Engineer: The target is a rhodanese domain-containing protein from leotiomyceta.

Target sequence: MSNHTIASLERISREDLAKKVRAEDSKLAIIDVRDSDYIGGHILGCQNVPTNTHDYKMPELVRTLKEKETVVFHCALSQQRGPSSALKYLRERERLSEGDDALKQKVFVLDGGFQKWQEKYGMDTKLTEGYVKDLWDDY

Starting minibinder: DAELRAAIRAFHDRVNAHRKDPGERERRFEEIVRAVERLSPENRRELLRALRRDDGEMMMRLFLRVKEQARRRGDMEGVPALHPFLFQ

Structure prediction before any mutation:
């Protein structure tokens, strides 16, 4: 059985992730798991994989991401859907993987989700695409 | 308006499935319902349509319209309580 738990998940700061996005790191994958709330902007280069698809998409996702060195999961807040998705991915990777390649891939949850990301990087078009500032402002 | 309340309940239960405190979930639900009750009849109808279709773009446009209308009348009360419809 898998030793992965919500508590054991690693997190990456928005600052460290931003460095990788600016560098155009081809070995980076960013998985935005927002569902209908995939609105008001997203991290440049992310792939949207809504949580309602995970039951059948996880095996394919593990296969298609096998060459990536860093995989980052997030949702709007990274409090529930982001961590749950990362955990499901890690468990599926363990079930399907050939061990060696899986051991080299690092999987993170973006701390603070897109909400914290946009506070700092929403207006930066090198890091964020489709940003709708008024949606996020408290006013 | 039973139909809208039911749609809000279904949304709220889905989005808050991870929360274990039933009292807190119910308090948050009633707060959302009160905020929705402040909306115009037209905005309430559009909210129902957005919830039924699970249409985030429609929800975003509605929320931006609600904010602008509240700004024009100088009363933002209740607007922050609608944020759960947008951010999960």
């Amino acid at each position: 059985m898998s030793n992965h738990t919500i508590a054991s998940l690693e997190r990456i700061s928005r600052e460290d992730l931003a460095k990788k996005v600016r560098a155009e790191d081809s070995k980076l994958a960013i998985i935005d798991v927002r569902d209908s709330d995939y609105i008001g902007g997203h991290i440049l280069g992310c792939q949207n994989v809504p949580t309602n698809t995970h039951d059948y998409k996880m095996p394919e996702l593990v296969r298609t991401l096998k060459e990536k060195e860093t995989v980052v999961f997030h949702c709007a807040l990274s409090q529930q859907r982001g961590p749950s998705s990362a955990l499901k991915y890690l468990r599926e990777r363990e079930r399907l993987s050939e061990g060696d390649d899986a051991l080299k891939q690092k999987v993170f949850v973006l701390d603070g989700g897109f909400q914290k990301w946009q506070e700092k990087y929403g207006m930066d078009t090198k890091l964020t695409e489709g940003y709708v500032k008024d949606l996020w402002d408290d006013y | 308006d039973a139909e809208l309340r039911a749609a809000i309940r279904a949304f709220h239960d889905r989005v808050n499935a991870h929360r274990k405190d039933p009292g807190e979930r119910e308090r948050r639900f009633e707060e959302i319902v009160r905020a929705v009750e402040r909306l115009s009849p037209e905005n309430r109808r559009e909210l129902l349509r957005a919830l039924r279709r699970d249409d985030g773009e429609m929800m975003m446009r509605l929320f931006l319209r609600v904010k602008e209308q509240a700004r024009r009348r100088g009363d933002m009360e209740g607007v922050p309580a609608l944020h759960p419809f947008l951010f999960q």

Analyst: Every structure and every effect on binding here is computed by a predictive model, and none is measured.

Engineer: The first trial is R71K, in the binder's fourth helix, where Arg71 has no steady contact with the target. What happens?

Analyst: The change is predicted to be tolerated, and the starting design remains the incumbent. Lysine keeps the positive charge and likewise finds no lasting partner.

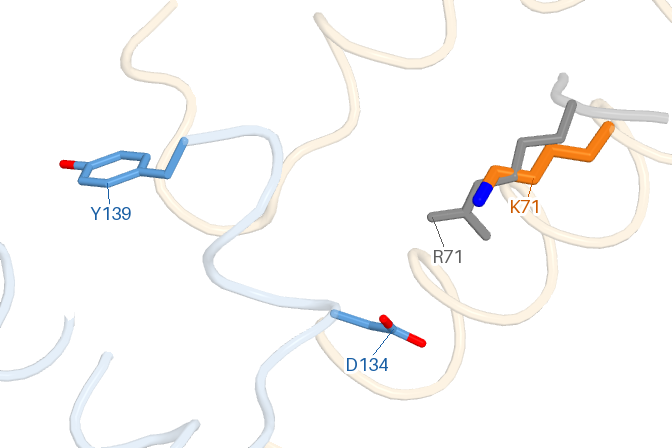
R71K near target Asp134 and Tyr139, with the old side chain gray, the new one orange and target residues blue. Dashes in these pictures mark polar contacts in a single prediction; the description keeps to bonds found in a majority of the models.

Engineer: What about V15R? Val15, in the binder's first helix, makes no consistent contact either.

Analyst: The modelled interaction gets stronger, so this becomes the incumbent. Arg15 just grazes target Ser36 and Asp37. A positive charge may suit that acidic loop, though such light contact explains little.

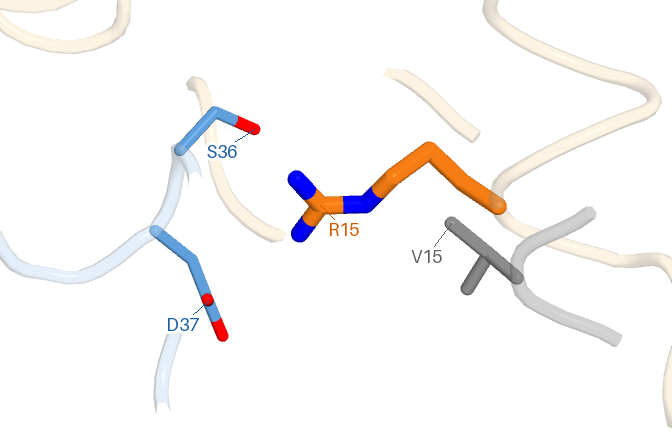
V15R beside target Ser36 and Asp37.

Engineer: Next door is R14K, at a binder arginine with no regular partner on the target.

Analyst: Predicted binding is about the same, and Arg14 stays. The lysine also forms no steady contact.

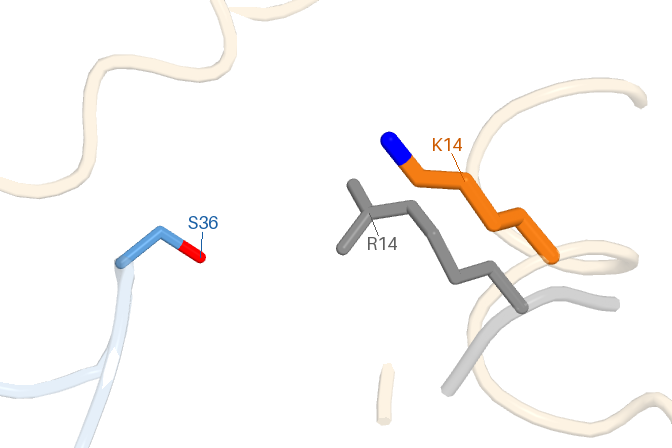
R14K with target Ser36.

Engineer: And R45A? Arg45, in the binder's third helix, lies away from the target.

Analyst: By the model, the variant is about as likely to bind, so the incumbent stands. Alanine is out of reach too, and the lost charge seems dispensable here.

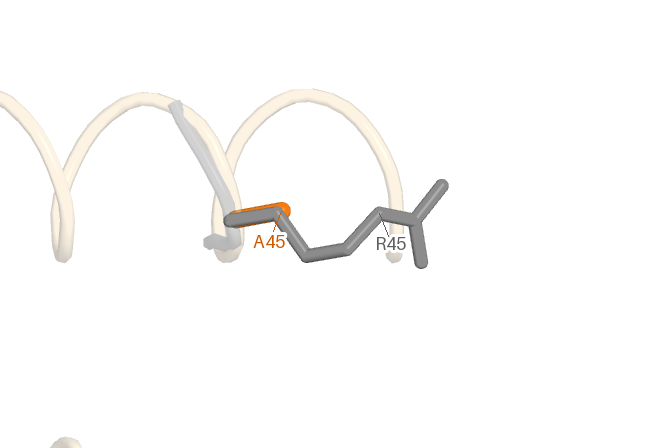
R45A, with no target residue near enough to draw.

Engineer: H18Y changes a binder loop histidine that rests against target Gln80.

Analyst: The modelled interaction holds level, and His18 is kept. Tyrosine lies against the same glutamine, which suggests either ring can supply that contact.

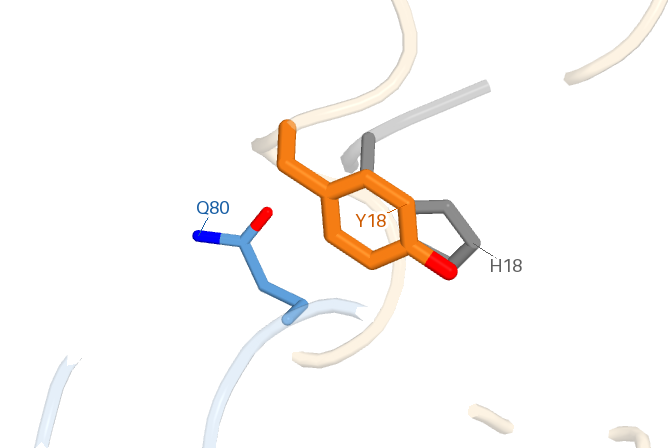
H18Y next to target Gln80.

Engineer: How does R15P fare? It replaces the binder arginine that brushes target Ser36 and Asp37.

Analyst: It is predicted to be advantageous and is carried forward. Pro15 makes no steady target contact, so the contacts don't explain the gain. Proline usually strains a helix, which makes this a poor basis for a general rule.

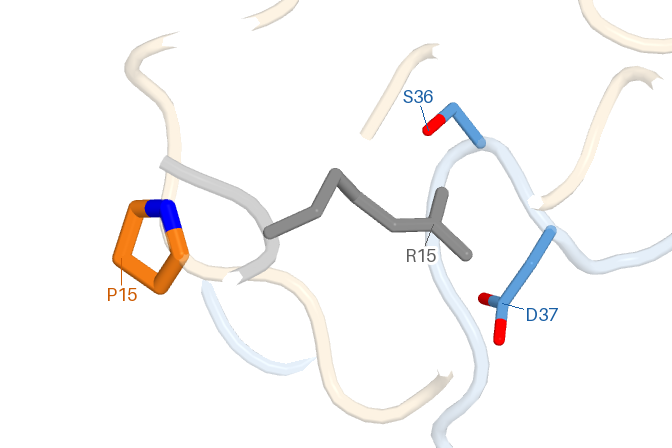
R15P near target Ser36 and Asp37.

Engineer: F85S is in the binder's fifth helix, where Phe85 lies against target Asp37, Ile39, Trp136 and Tyr139.

Analyst: The modelled interaction gets weaker, and Phe85 stays. Serine only skims target Asp37, Trp136 and Tyr139, while binder Leu86 picks up Tyr139. A small polar side chain probably cannot cover the largely nonpolar surface that the ring does.

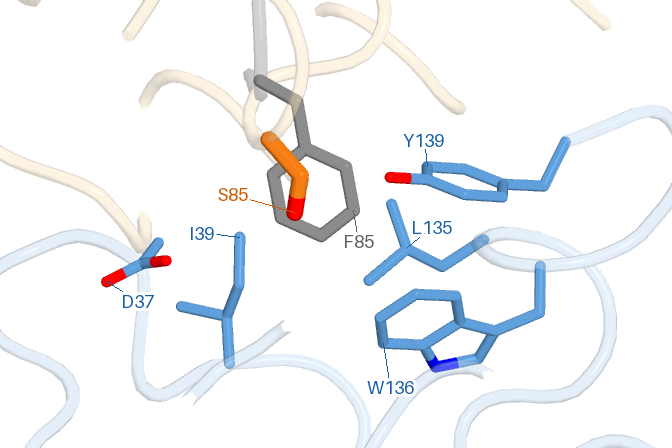
F85S among target Asp37, Ile39, Leu135, Trp136 and Tyr139.

Engineer: Then L64M, in the binder's fourth helix. Leu64 sits against target Asp134.

Analyst: This variant is less likely to bind, by the model, and is set aside. Methionine still meets Asp134, so the contacts offer no clear cause. Leucine's branched, less flexible shape may simply fit better.

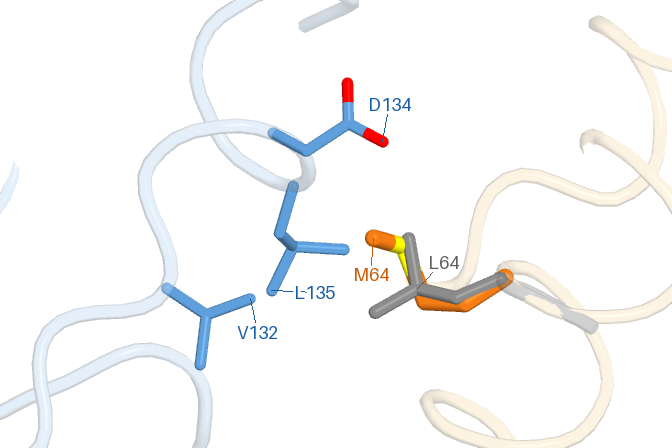
L64M with target Val132, Asp134 and Leu135.

Engineer: What does P84A do? Pro84, in the binder's fifth helix, touches target Ile39 and Leu135.

Analyst: It strengthens the modelled interaction and joins the incumbent. Ala84 has no steady contact, but the pose shifts. Binder Arg14 gains a hydrogen bond to target Ser36, and binder Phe63 and Val79 reach target Tyr139. Binder His83 loses its packing against target Leu135, and binder Phe85 leaves target Asp37 and Ile39. Removing proline may let the helix settle differently, with the benefit arising at other residues.

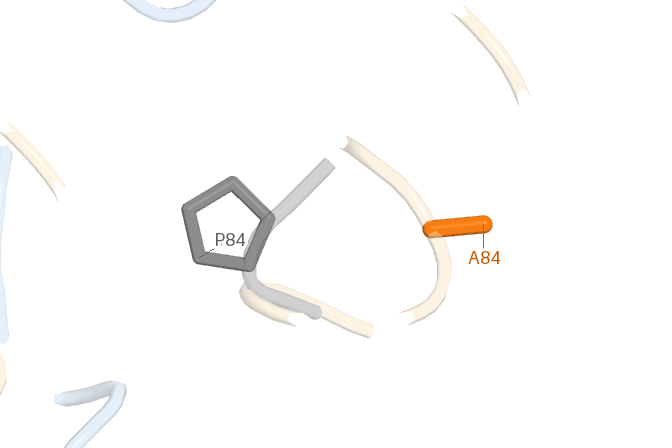
P84A, with the old binder laid onto the new pose and no target residue near enough to draw.

Engineer: In that pose, binder Leu64 still meets target Asp134. What about L64N?

Analyst: It is predicted to be severely damaging, so leucine remains. The binder moves, placing Asn64 against target Asp138. Binder Met60 trades target Val132 for Trp136 and Tyr139, and binder His18 bonds to target Ser84. Binder Arg14 and Phe63 lose target Ser36 and Leu135, respectively. Leucine may help hold the pose in a way that a short polar residue cannot.

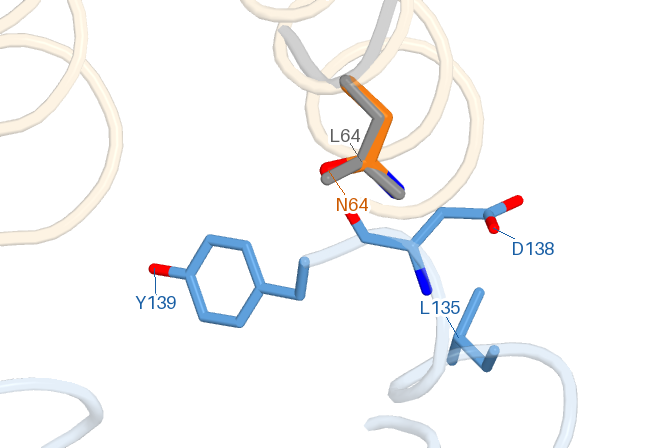
L64N near target Leu135, Asp138 and Tyr139, with the old binder laid onto the new pose.

Engineer: R19L and H83F come together. Binder Arg19, in a loop, grazes target Gln80. Binder His83 hydrogen-bonds to the backbone of target Leu135 and leans on Trp136 and Tyr139.

Analyst: By the model, the pair is far less likely to bind, and neither change is kept. No reliable placement emerges. Phenylalanine cannot make histidine's hydrogen bond, which is a plausible cause, but the effect of R19L cannot be separated out.

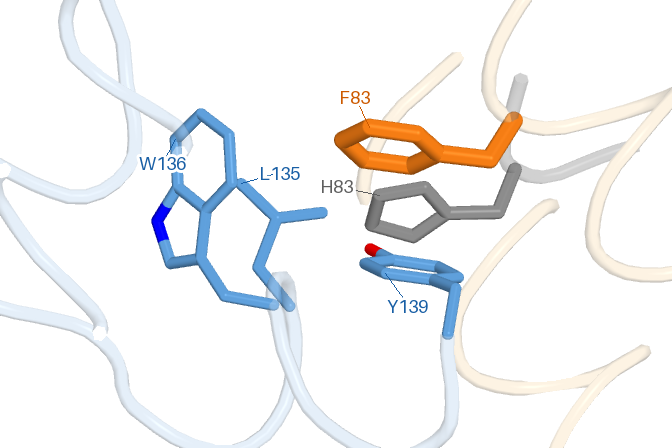
H83F with target Leu135, Trp136 and Tyr139.

Engineer: L64H puts a histidine where binder Leu64 contacts target Asp134.

Analyst: The modelled interaction weakens, leaving the incumbent in place. In a shifted pose, His64 bonds to the backbone of target Asp137 and touches Asp138. Binder Met60 again swaps target Val132 for Trp136 and Tyr139, and binder Arg14 and Phe63 lose the same partners as with asparagine. The new contacts apparently don't make up for the fit that leucine provides.

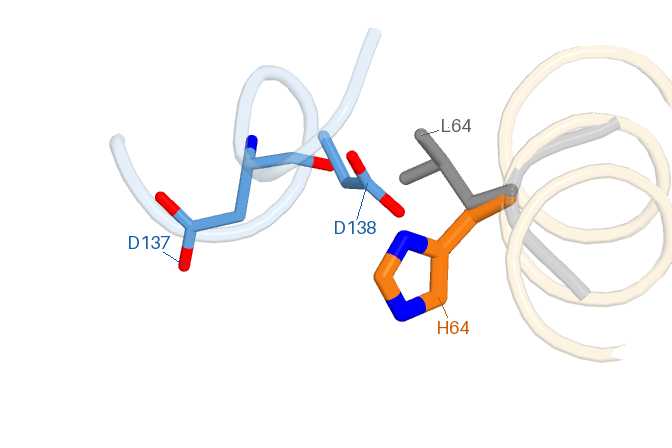
L64H near target Asp137 and Asp138, with the old binder laid onto the new pose.

Engineer: What about K67M with F87L? Binder Lys67 forms a salt bridge with target Asp134 and bonds to the backbones of Asp134 and Asp137. Binder Phe87 covers target Ile39 and Leu135.

Analyst: Together they are predicted to be highly damaging and are dropped. The model cannot place the binder with confidence. Methionine gives up lysine's charge and hydrogen bonds, and leucine offers less surface than phenylalanine. Either or both could be responsible.

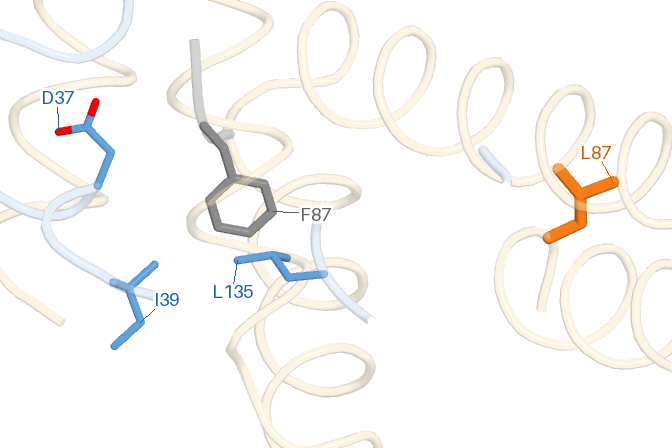
F87L near target Asp37, Ile39 and Leu135, with the variant laid onto the earlier design's pose.

Engineer: P80T changes a proline in the binder's fifth helix that rests on target Tyr139.

Analyst: It is predicted to be tolerated, though Pro80 stays. Threonine keeps the contact and adds a hydrogen bond to that tyrosine's backbone. The bond may only repay the cost of displacing water.

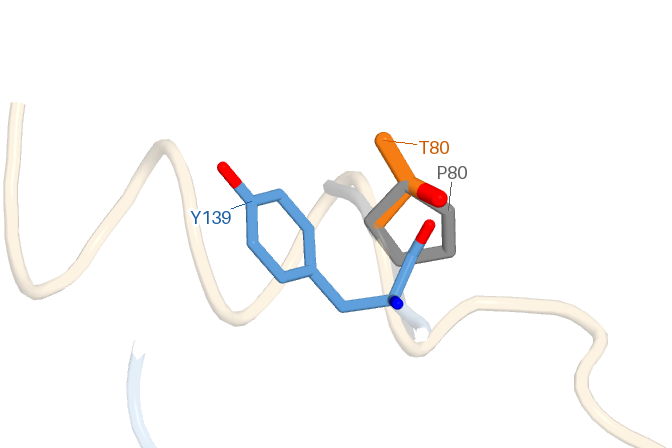
P80T beside target Tyr139.

Engineer: Next is P15R with D54Q. Binder Pro15 now lightly touches target Gln80, and Asp54, in a binder loop, hydrogen-bonds to target Ser36.

Analyst: The design is more likely to bind, by the model, and both changes enter the incumbent. Arg15 forms salt bridges with target Asp35 and Asp37, bonds to Ser36 and lies against Arg81 despite their like charges. Gln54 only brushes Ser36, and binder Arg14 loses its bond there. Arginine ranks below proline in the earlier setting, so the shifted pose or the removal of a negative charge may be what helps it now. Neither change can take the credit alone.

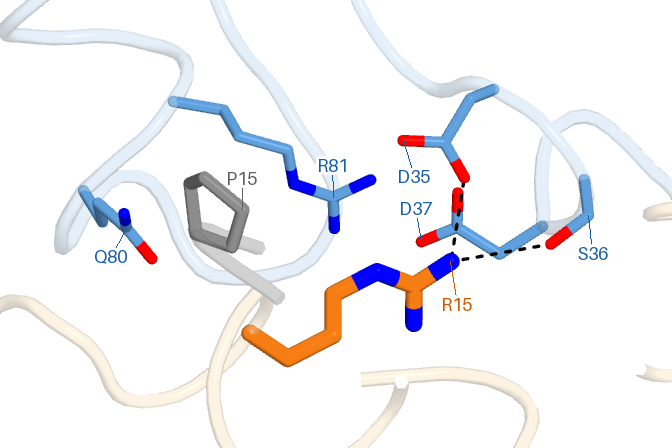
P15R among target Asp35, Ser36, Asp37, Gln80 and Arg81.

Engineer: And G56N? Gly56, in the binder's fourth helix, makes glancing contact with target Ser36 and Ile39.

Analyst: The modelled interaction gets much weaker, so glycine stays. Asn56 presses against both residues and bonds to the backbones of target Ser36 and Tyr38. However, binder Arg15 loses its packing against target Arg81, and binder Met59 leaves Ser36. The added side chain may crowd a close approach.

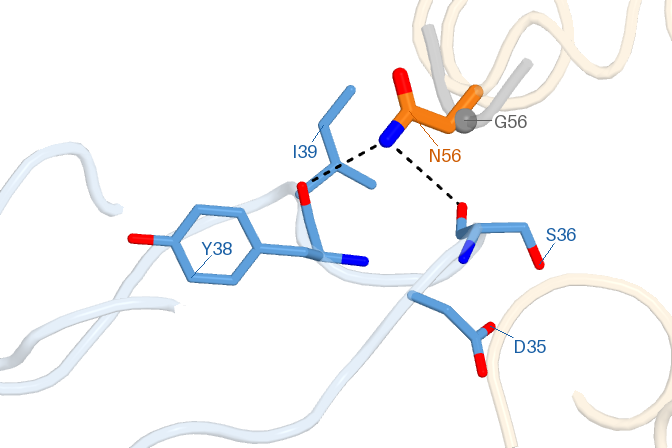
G56N with target Asp35, Ser36, Tyr38 and Ile39.

Engineer: R71K comes up again, with binder Arg71 now just reaching target Asp138.

Analyst: Predicted binding is essentially unchanged, and the incumbent keeps arginine. Lys71 contacts Asp138 and forms a salt bridge, which may be too exposed to water to add much.

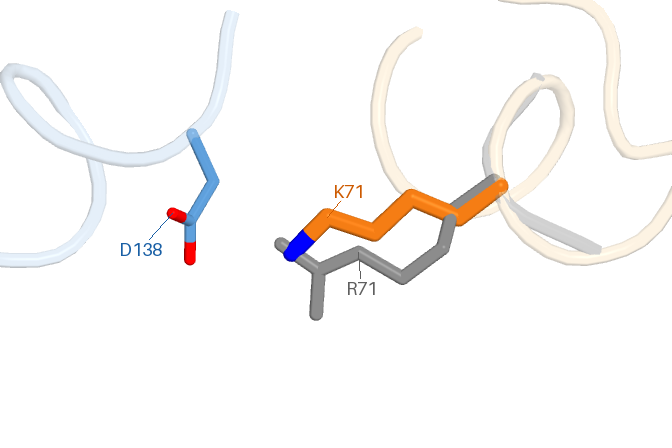
R71K beside target Asp138.

Engineer: What about G56T, at the binder glycine that skims target Ser36 and Ile39?

Analyst: By the model, binding is far less likely, and the change is discarded. Thr56 touches both residues and bonds to the Ser36 backbone. Binder Met59 loses Ser36 again, and binder Lys67 loses its salt bridge with target Asp134. As with asparagine, extra bulk seems to disturb contacts elsewhere.

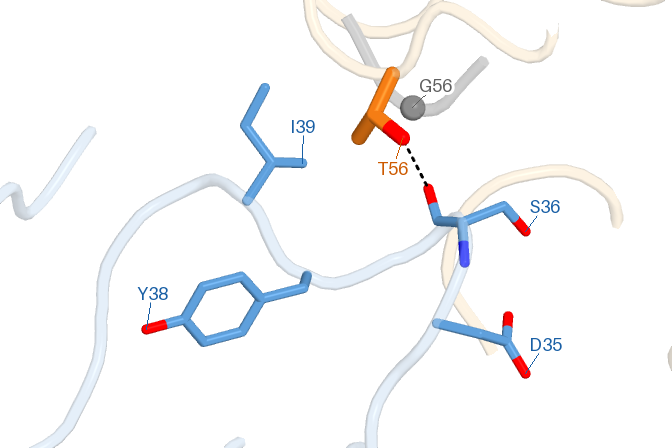
G56T with target Asp35, Ser36, Tyr38 and Ile39.

Engineer: F87S replaces the ring in the binder's fifth helix that lies over target Ile39 and Leu135.

Analyst: That is predicted to be very damaging, and Phe87 stays. The variant has no dependable pose. Because this change comes alone, it suggests that covering this nonpolar patch helps anchor the binder.

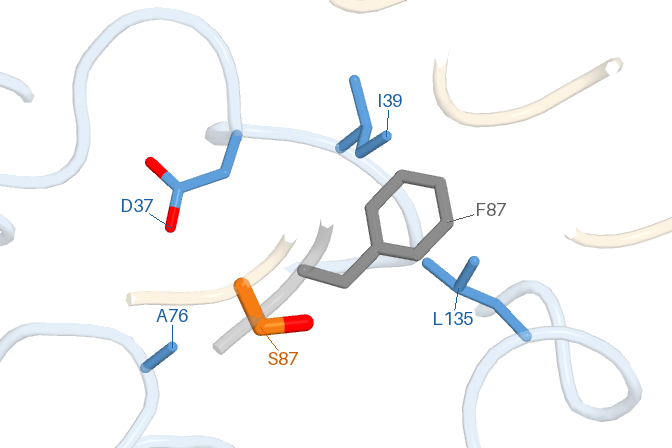
F87S near target Asp37, Ile39, Ala76 and Leu135.

Engineer: Which design ranks highest overall?

Analyst: The one carrying V15R, D54Q and P84A. By the model, it is far more likely to bind than the start, and its interface is confidently predicted.

Its sequence: DAELRAAIRAFHDRRNAHRKDPGERERRFEEIVRAVERLSPENRRELLRALRRQDGEMMMRLFLRVKEQARRRGDMEGVPALHAFLFQ

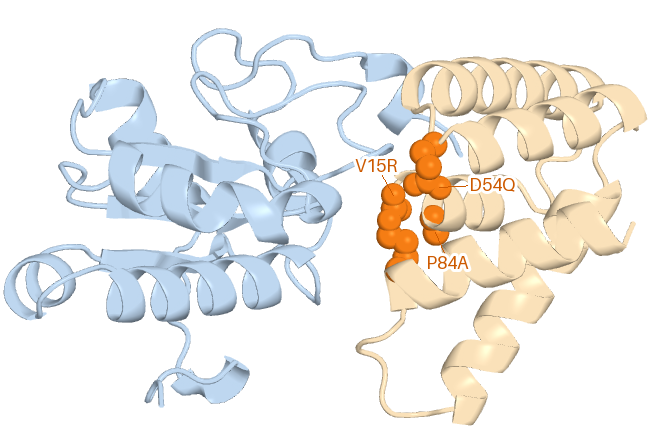
The whole final complex, with the target pale blue, the binder pale orange and side chains that differ from the start as orange spheres.

Engineer: So what does this target want from a binder?

Analyst: The predictions favor nonpolar cover for target Ile39, Val132, Leu135 and Tyr139, supplied by binder Met60, Phe63, Val79, Pro80 and Phe87. They prefer phenylalanine to serine at binder positions 85 and 87, and leucine to methionine, histidine or asparagine at 64.

Around that patch, the favored design meets acidic loops with positive side chains: binder Arg15 at target Asp35 and Asp37, and binder Lys67 at target Asp134. Binder His83 adds a ring that bonds to the target's backbone, and either histidine or tyrosine at binder position 18 suits target Gln80. The value of Arg15 depends on its setting, while Lys67 and His83 are changed only in pairs.

The predictions favor keeping glycine at binder position 56. They argue against trading large nonpolar contacts for small polar ones, and against adding a hydrogen bond at the expense of the surrounding fit.